Designing a minibinder for a 3-hydroxyacyl-ACP dehydratase

The target is a 3-hydroxyacyl-ACP dehydratase from Reichenbachiella. Its binding site combines a loop rich in hydrophobic side chains, a helix bearing serine and glutamates, and a strand with exposed backbone groups.

Target sequence: MKALINRDRITEYIPQKAPIVMIDELLTCTDVEVISQLEVREDNMFVYEGEMTESGLIENIAQTVAAKAGYECHQQQIPVPLGFIGAVSKVSIVQRPKVGSKIRTTVTIKNDVMGIMIISGSSEEDGQPLAHCEMKIMIQQG

Starting binder sequence: GEKERAAFLEAKEFQRKLNEKFSKLLPEILESGEYTDDATEKLAKSYNDLTAAIQKKWDELQAALQ

Predicted structure:
Amino acid sequence: MKALINRDRITEYIPQKAPIVMIDELLTCTDVEVISQLEVREDNMFVYEGEMTESGLIENIAQTVAAKAGYECHQQQIPVPLGFIGAVSKVSIVQRPKVGSKIRTTVTIKNDVMGIMIISGSSEEDGQPLAHCEMKIMIQQG
Amino acid sequence: GEKERAAFLEAKEFQRKLNEKFSKLLPEILESGEYTDDATEKLAKSYNDLTAAIQKKWDELQAALQ
């Protein structure tokens, strides 16, 4: 699959910066579905003893949403917005992925009204589930 | 350089310890079996606090390199 945003440009589309950049590529971005990819690397801030932590998996889902907002803003030539997590629910962490894993994260947009997004996010490695959660995310327009 | 790498490793160890606290919180909320507004907001606050603390620690370590 050819990426909509490659790794070398991803930081232009999200408000997060080093050391907390938790997506490599944006693969799909529609009104209802967002797909990202991340390779788990030893030098990632959320990797310890060869495995990515639970907070890293949650951040990866959150940044997939951030990339959607940034991609849409870029197309409209307005600044990348800030956002924050207002609620997290239905958390399931099946396993911590290892260095070398490629995480594919799919976010479904359940509701998006006036800068408040309700989303469902699921991450997987080679079709095997890693994490799932639902989030309320507040997008602050500049 | 070597100072930048040492700061990065210190920040990673700081993150690891915060994630251990966060990881203990997840089972407690999940075992209750109830995703009340309060529980879901508490989980989000804990997560937001974790990422903010990591960023603050990183910024302090980077400033010390100046």
């Amino acid at each position: 699959m050819k990426a909509l945003i490659n790794r070398d440009r991803i930081t232009e589309y999200i408000p997060q910066k080093a050391p907390i950049v938790m997506i490599d590529e944006l693969l799909t971005c529609t009104d209802v579905e967002v797909i990202s990819q991340l390779e788990v690397r030893e030098d990632n801030m959320f990797v310890y003893e060869g495995e990515m932590t639970e907070s890293g998996l949650i951040e990866n889902i959150a940044q997939t949403v951030a990339a959607k907002a940034g991609y849409e803003c870029h197309q409209q030539q307005i600044p990348v917005p800030l956002g924050f997590i207002g609620a997290v629910s239905k958390v399931s962490i099946v396993q911590r992925p290892k260095v070398g894993s490629k995480i594919r994260t799919t976010v479904t947009i359940k509701n998006d009204v006036m800068g408040i997004m309700i989303i469902s996010g699921s991450s997987e490695e080679d079709g095997q589930p890693l994490a799932h959660c639902e989030m309320k995310i507040m997008i602050q327009q500049g | 350089g070597e100072k930048e790498r040492a700061a990065f490793l210190e920040a990673k160890e700081f993150q690891r310890k915060l994630n251990e606290k966060f990881s203990k919180l997840l089972p407690e909320i999940l075992e209750s079996g109830e995703y009340t507004d309060d529980a879901t907001e508490k989980l989000a606050k804990s997560y937001n606090d974790l990422t903010a603390a990591i960023q603050k620690k990183w910024d302090e370590l980077q400033a010390a390199l100046q």

The binder has 66 residues, arranged as two helices joined by a loop. Its first helix runs from target Met45 past Glu54 and Ser55 to Val91. The second returns along target residues Ile85 to Ser89, crosses Glu59 and reaches Pro19. All structures and binding outcomes here come from computation, and none has been measured. Each round changes the working design, meaning the best binder so far, and is judged against it.

Round 1. Tyr35→Asp/Tyr47→Trp makes the modelled interaction weaker. Binder Tyr35 lies against target Ser89 and Lys90 and hydrogen-bonds to the Val91 backbone, while binder Tyr47 bonds to target Ser55 and Glu59. Aspartate removes one aromatic ring, and tryptophan replaces the other with a bulkier system lacking a hydroxyl. Either could matter, but the variant cannot be placed reliably on the target.

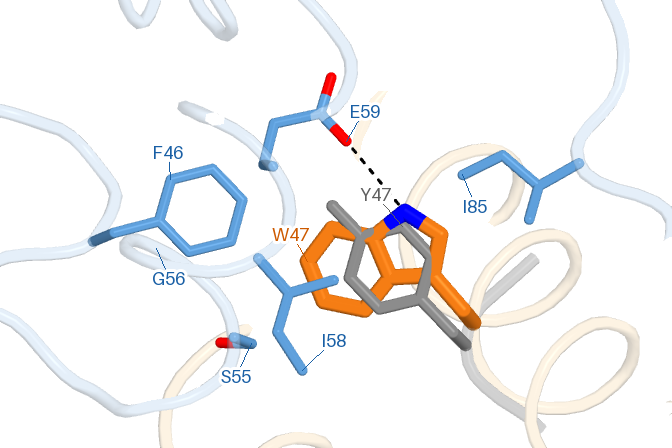
Tyr47→Trp, with the old side chain in gray, the new one in orange, and target residues including Ser55, Ile58, Glu59 and Ile85 in blue. In every panel, a dashed line is a polar contact in that particular model; the text follows the consensus of the predictions, so the two can differ.

Round 2. With Glu20→Asn/Ala44→Val, the modelled interface deteriorates sharply. Binder Glu20 has no lasting contact with the target, whereas binder Ala44 fits against target Ile85, Gly86 and Ala87. A branched valine may be too large for this close approach to the strand, although no dependable complex is available to confirm it.

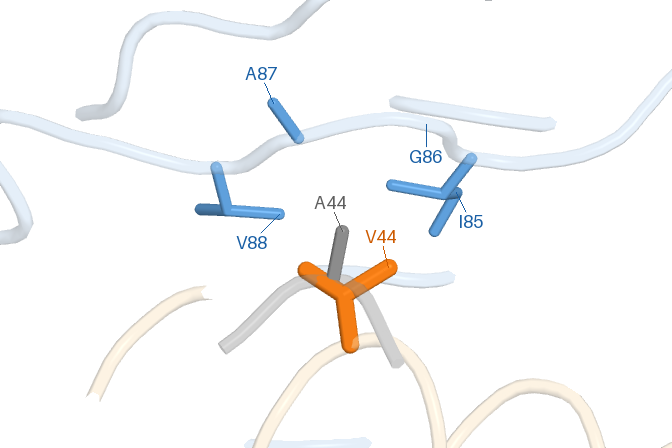
Ala44→Val beside target Ile85, Gly86, Ala87 and Val88.

Round 3. Predicted affinity is lower for Ala44→Asn/Asn48→Trp. In the working design, binder Asn48 hydrogen-bonds to the backbone of target Ile85, one helical turn from binder Ala44. The pair enlarges both strand-facing side chains and removes the amide at position 48. Crowding and a lost bond are both plausible, but the variant's position is uncertain.

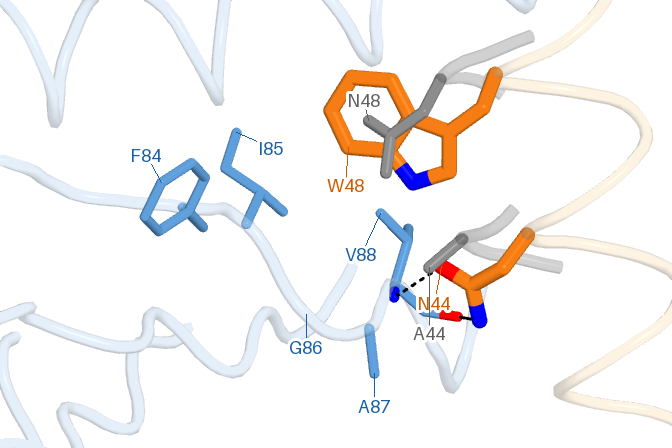
Ala44→Asn/Asn48→Trp along target residues Phe84 to Val88.

Round 4. Lys12→Met/Leu30→Trp is predicted to be very harmful. Binder Lys12 donates hydrogen bonds to the backbone of target Glu42, Asn44 and Val47, which a methionine side chain cannot do. Binder Leu30 touches target Val91, where tryptophan may be too bulky. The prediction settles on no trustworthy arrangement, and the two effects cannot be separated.

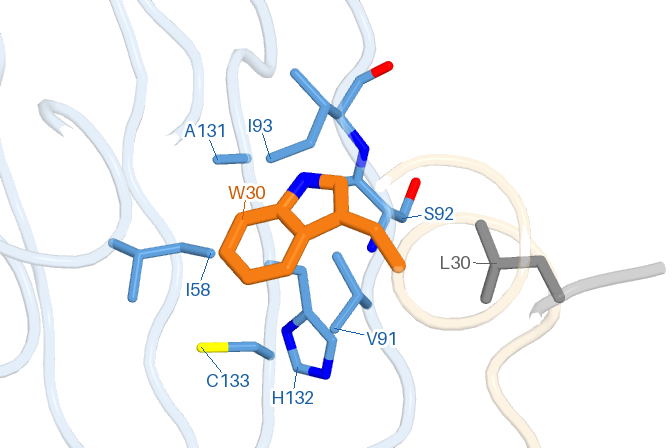
Leu30→Trp, with the variant laid onto the working design's pose, near target Ile58, Val91, Ile93 and His132.

Round 5. Leu30→Phe/Glu41→Asn leaves predicted affinity about the same. Binder Phe30 keeps leucine's contact with target Val91 and adds Lys90, while binder residue 41 only grazes the strand in either form. Elsewhere, binder Ser23 trades its hydrogen bond with target Glu54 for simple contact. With no net benefit, the starting sequence remains the working design.

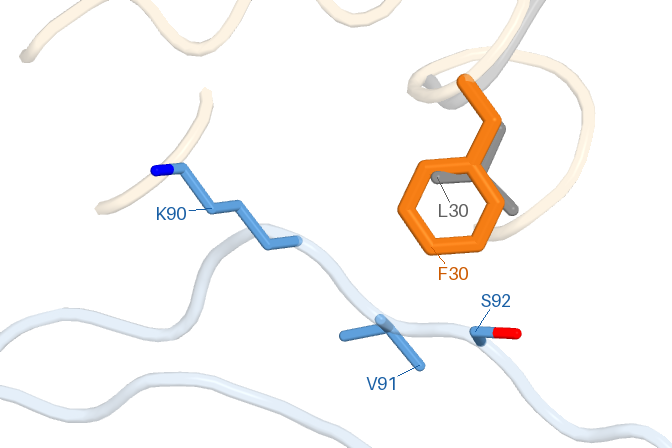
Leu30→Phe next to target Lys90, Val91 and Ser92.

Round 6. The modelled interaction gets much weaker with Phe22→Leu/Thr40→Trp. Binder Phe22 rests on target Ile58, and binder Thr40 sits close enough to target Val88 for their backbones to hydrogen-bond. Leucine offers less hydrophobic surface, and tryptophan could force the backbones apart. Both explanations are inferences, since the variant has no well-defined binding mode.

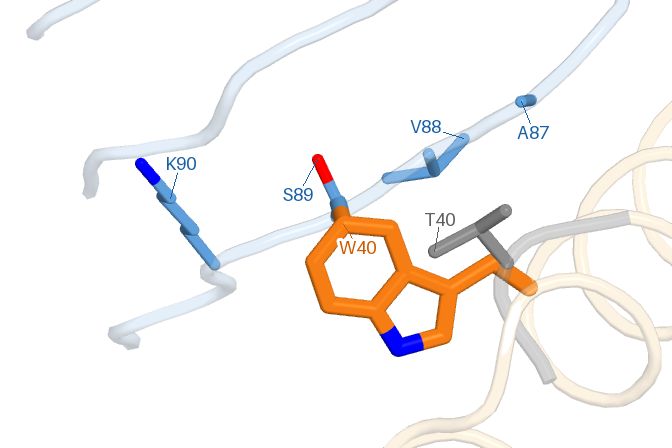
Thr40→Trp beside target Ala87, Val88, Ser89 and Lys90.

Round 7. Phe22→Tyr/Asn48→Trp gives far lower predicted affinity. Tyrosine adds a polar hydroxyl to the ring that meets target Ile58, and tryptophan removes the amide that bonds to the target Ile85 backbone. The new contacts cannot be assigned reliably. Asn48→Trp also appears in round 3, which casts suspicion on it without isolating its effect.

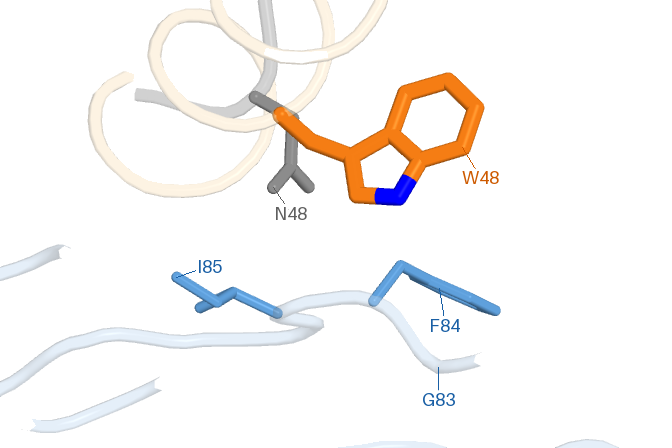
Asn48→Trp near target Gly83, Phe84 and Ile85.

Round 8. Tyr47→Lys/Trp58→Met is predicted to be harmless but no real gain, and is not kept. Binder Lys47 replaces tyrosine's hydrogen bonds with a salt bridge to target Glu59, retaining contact with target Ser55 and Ile58 but losing Ile85. Binder Met58 covers target Pro19 and Met45 as tryptophan does. Neither position appears to require an aromatic ring.

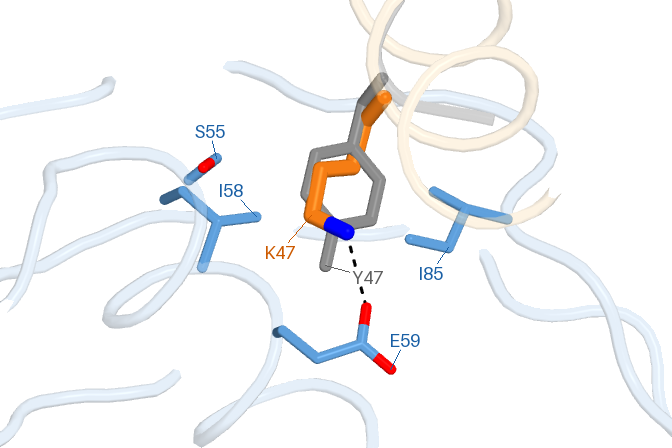
Tyr47→Lys among target Ser55, Ile58, Glu59 and Ile85.

Round 9. With Tyr35→Trp/Tyr47→Gln, the modelled interface improves greatly, and this variant becomes the working design. Binder Trp35 gives up the hydrogen bond to the target Val91 backbone but spreads across Ser89, Lys90 and Val91. Binder Gln47, like tyrosine, bonds to target Glu59 and the Ser55 backbone. Its slimmer shape may let the second helix settle better, since binder Asn48 now also rests against target Ile85, and binder Thr51 against target Glu59. The credit belongs to the pair.

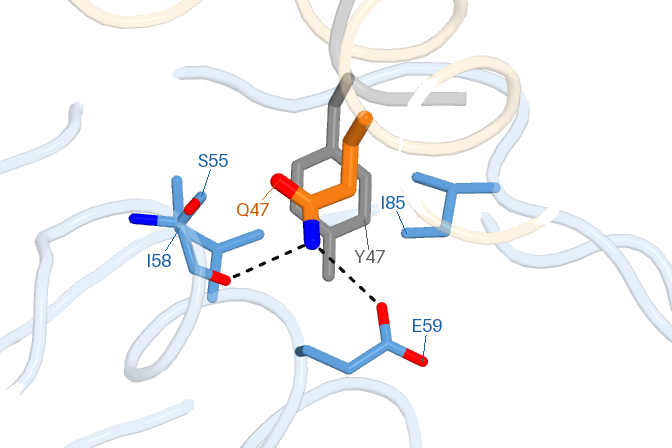
Tyr47→Gln among target Ser55, Ile58, Glu59 and Ile85.

Round 10. Leu30→Val/Leu43→Lys is predicted to be harmful. Binder Leu43 sits against target Val88, whereas lysine only brushes Val88 and Val91 and brings a charge to that nonpolar patch. Binder Val30 loses leucine's already faint contact with target Val91, and binder Trp35 loses that partner too. Poorer hydrophobic packing is the likely cost.

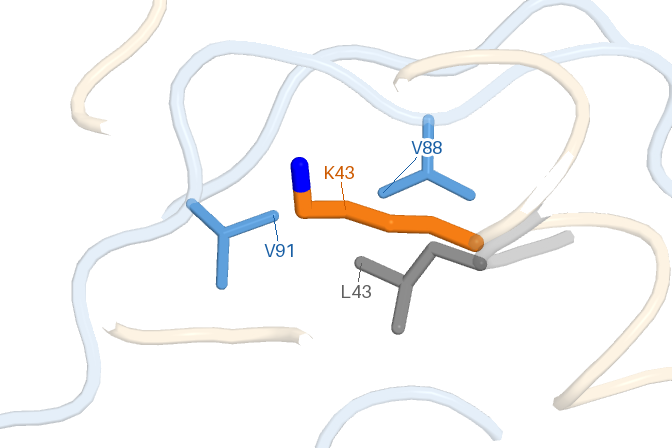
Leu43→Lys facing target Val88 and Val91.

Round 11. Gln15→Ala/Ser46→Gly makes the modelled interaction much stronger, and both changes are carried forward. Binder Gln15 touches target Met45 and hydrogen-bonds to Tyr48, while alanine keeps only the Met45 contact. The vacated space seems to serve binder Asn19, which gives up a bond to target Ser55 but gains one to the Met45 backbone, along with contacts to target Phe46 and Tyr48. Binder residue 46 makes no consistent contact before or after, so the contacts cannot explain any share it has.

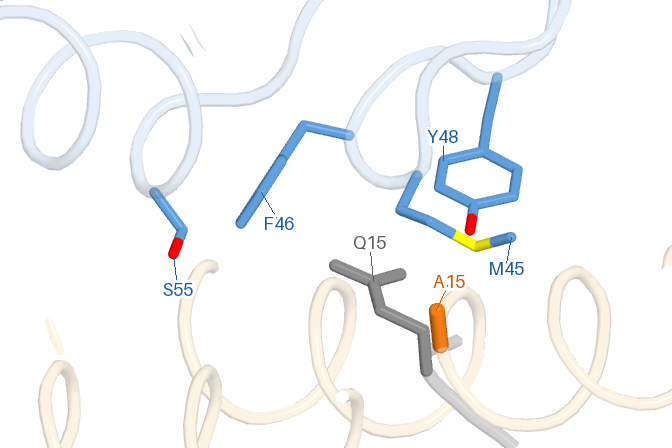
Gln15→Ala near target Met45, Phe46, Tyr48 and Ser55.

Round 12. Predicted affinity falls with Asn19→Glu/Glu41→Ile. Binder Glu19 hydrogen-bonds to target Thr53 and Ser55 but lacks asparagine's contacts with target Met45, Phe46 and Tyr48. Unlike an amide, a carboxylate cannot donate a bond to a backbone carbonyl, which may explain the shift. Binder Ser23 also loses its bonds to target Glu54 and Arg96, while binder residue 41 stays marginal.

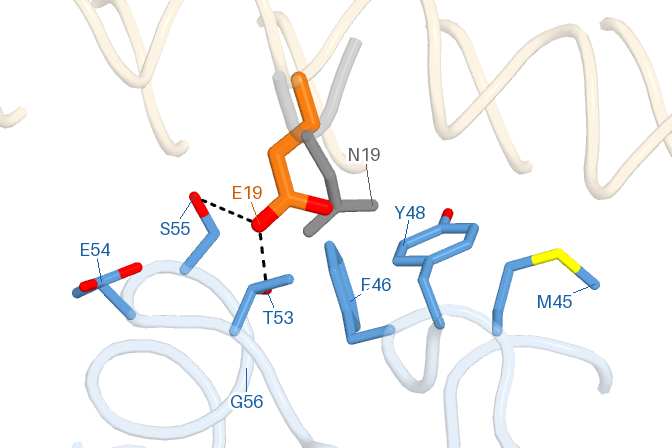
Asn19→Glu with target Met45, Phe46, Tyr48, Thr53 and Ser55.

Round 13. The modelled interface deteriorates severely with Ala11→Arg/Leu50→Phe. Binder residue 11 only skims target Met45 in either form. Binder Phe50 keeps leucine's contact with target Phe46 and adds Ser55, yet binder Ala15 and Asn19 lose their links to target Met45, and the binder Lys12 backbone loses its bond to target Tyr48. Added bulk may be displacing the first helix.

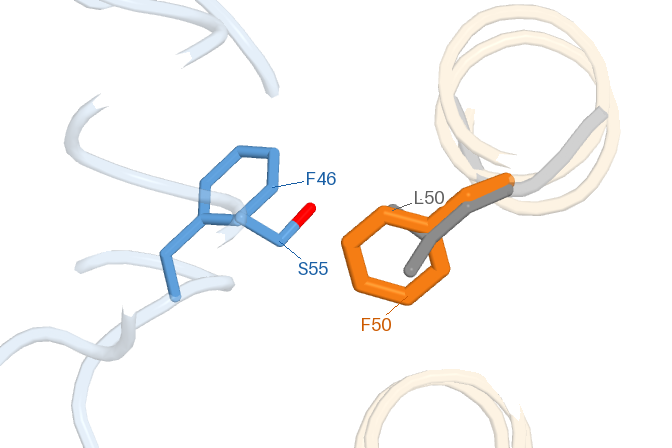
Leu50→Phe beside target Phe46 and Ser55.

Round 14. Thr40→Val/Leu50→Tyr weakens the modelled interaction. Binder Val40 preserves threonine's contacts, including the backbone bond to target Val88. Binder Tyr50 reaches target Ser55 as well as Phe46, and binder Ala15 and Asn19 again lose their hold on target Met45. The resemblance to round 13 suggests that a ring at binder position 50 disturbs this region.

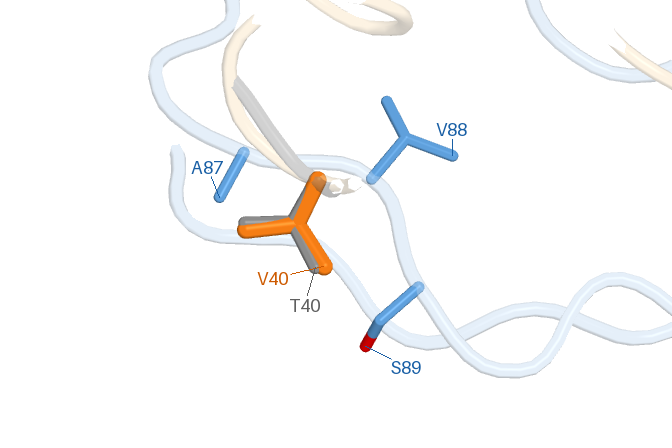
Thr40→Val beside target Ala87, Val88 and Ser89.

Round 15. Phe8→Asn/Leu30→Ser leaves the modelled interaction essentially unchanged, and the working design stands. Binder Phe8 lies against target Asp43 and Met45, whereas asparagine scarcely reaches Met45. Binder Ser30 gives up leucine's slight contact with target Val91. These two outlying hydrophobic side chains apparently contribute little.

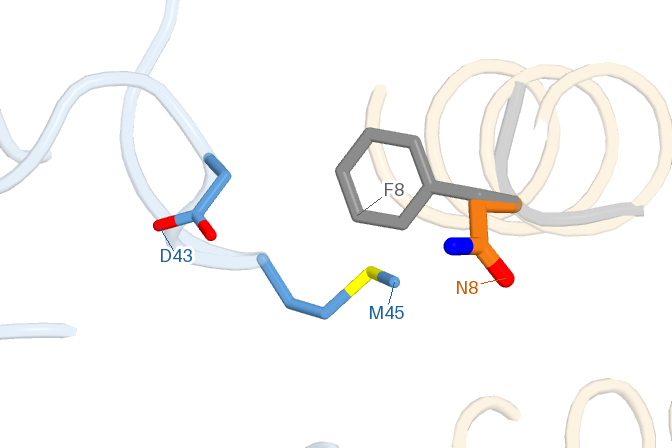
Phe8→Asn near target Asp43 and Met45.

Round 16. For Ala15→Leu/Phe22→Asn, predicted affinity is much lower. Binder Phe22 covers target Ser55 and Ile58, but asparagine holds neither. Binder Leu15 adds a contact with target Phe46, while binder Asn19 returns to target Ser55 and loses Met45, Phe46 and Tyr48, reversing its shift in round 11. Both the missing ring and the displaced amide may contribute.

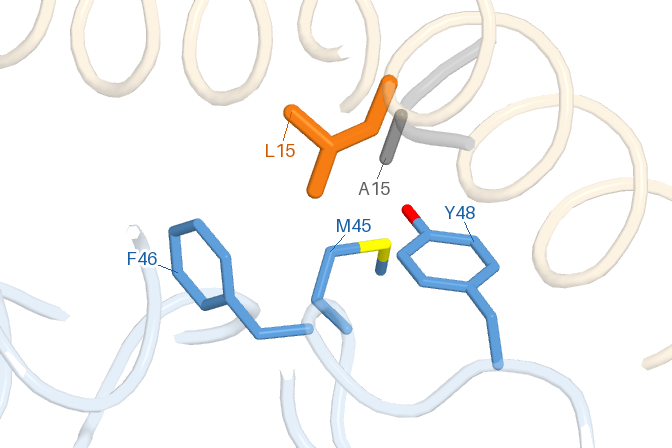
Ala15→Leu near target Met45, Phe46 and Tyr48.

The best design overall is the variant from round 11. It carries Gln15→Ala/Tyr35→Trp/Ser46→Gly/Tyr47→Gln relative to the start, its predicted affinity is far higher, and its interface is modelled with confidence.

Final binder sequence: GEKERAAFLEAKEFARKLNEKFSKLLPEILESGEWTDDATEKLAKGQNDLTAAIQKKWDELQAALQ

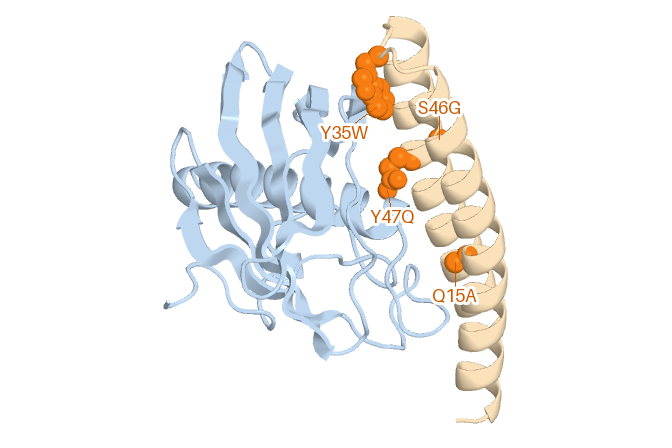
The whole final complex, with the target in pale blue, the binder in pale orange and the side chains that differ from the start as orange spheres.

At the target loop around Met45, the predictions favor hydrogen-bond donors with room to reach the backbone. Binder Lys12 and Asn19 supply these, with a small alanine between them at position 15. Nearby, binder Leu50, Ile54 and Trp58 provide nonpolar cover, and methionine appears acceptable at 58.

At the target helix, they favor a phenylalanine at binder position 22 against target Ile58, and a side chain at binder position 47 that can pair with target Glu59. The best combination seen couples binder Gln47 with Trp35, which lies across target Ser89 to Val91. Along the target strand, the preferred binder has a compact residue at 40, leucine at 43, alanine at 44 and a backbone-bonding asparagine at 48.

Because every change comes paired with another, these preferences are inferences. Binder positions 8, 30 and 41 look fairly tolerant, though tryptophan at 30 is doubtful. The predictions disfavor added bulk at binder positions 15, 40, 44 and 48, aromatic rings at 50, glutamate at 19, lysine at 43, and the loss of Lys12 or Phe22.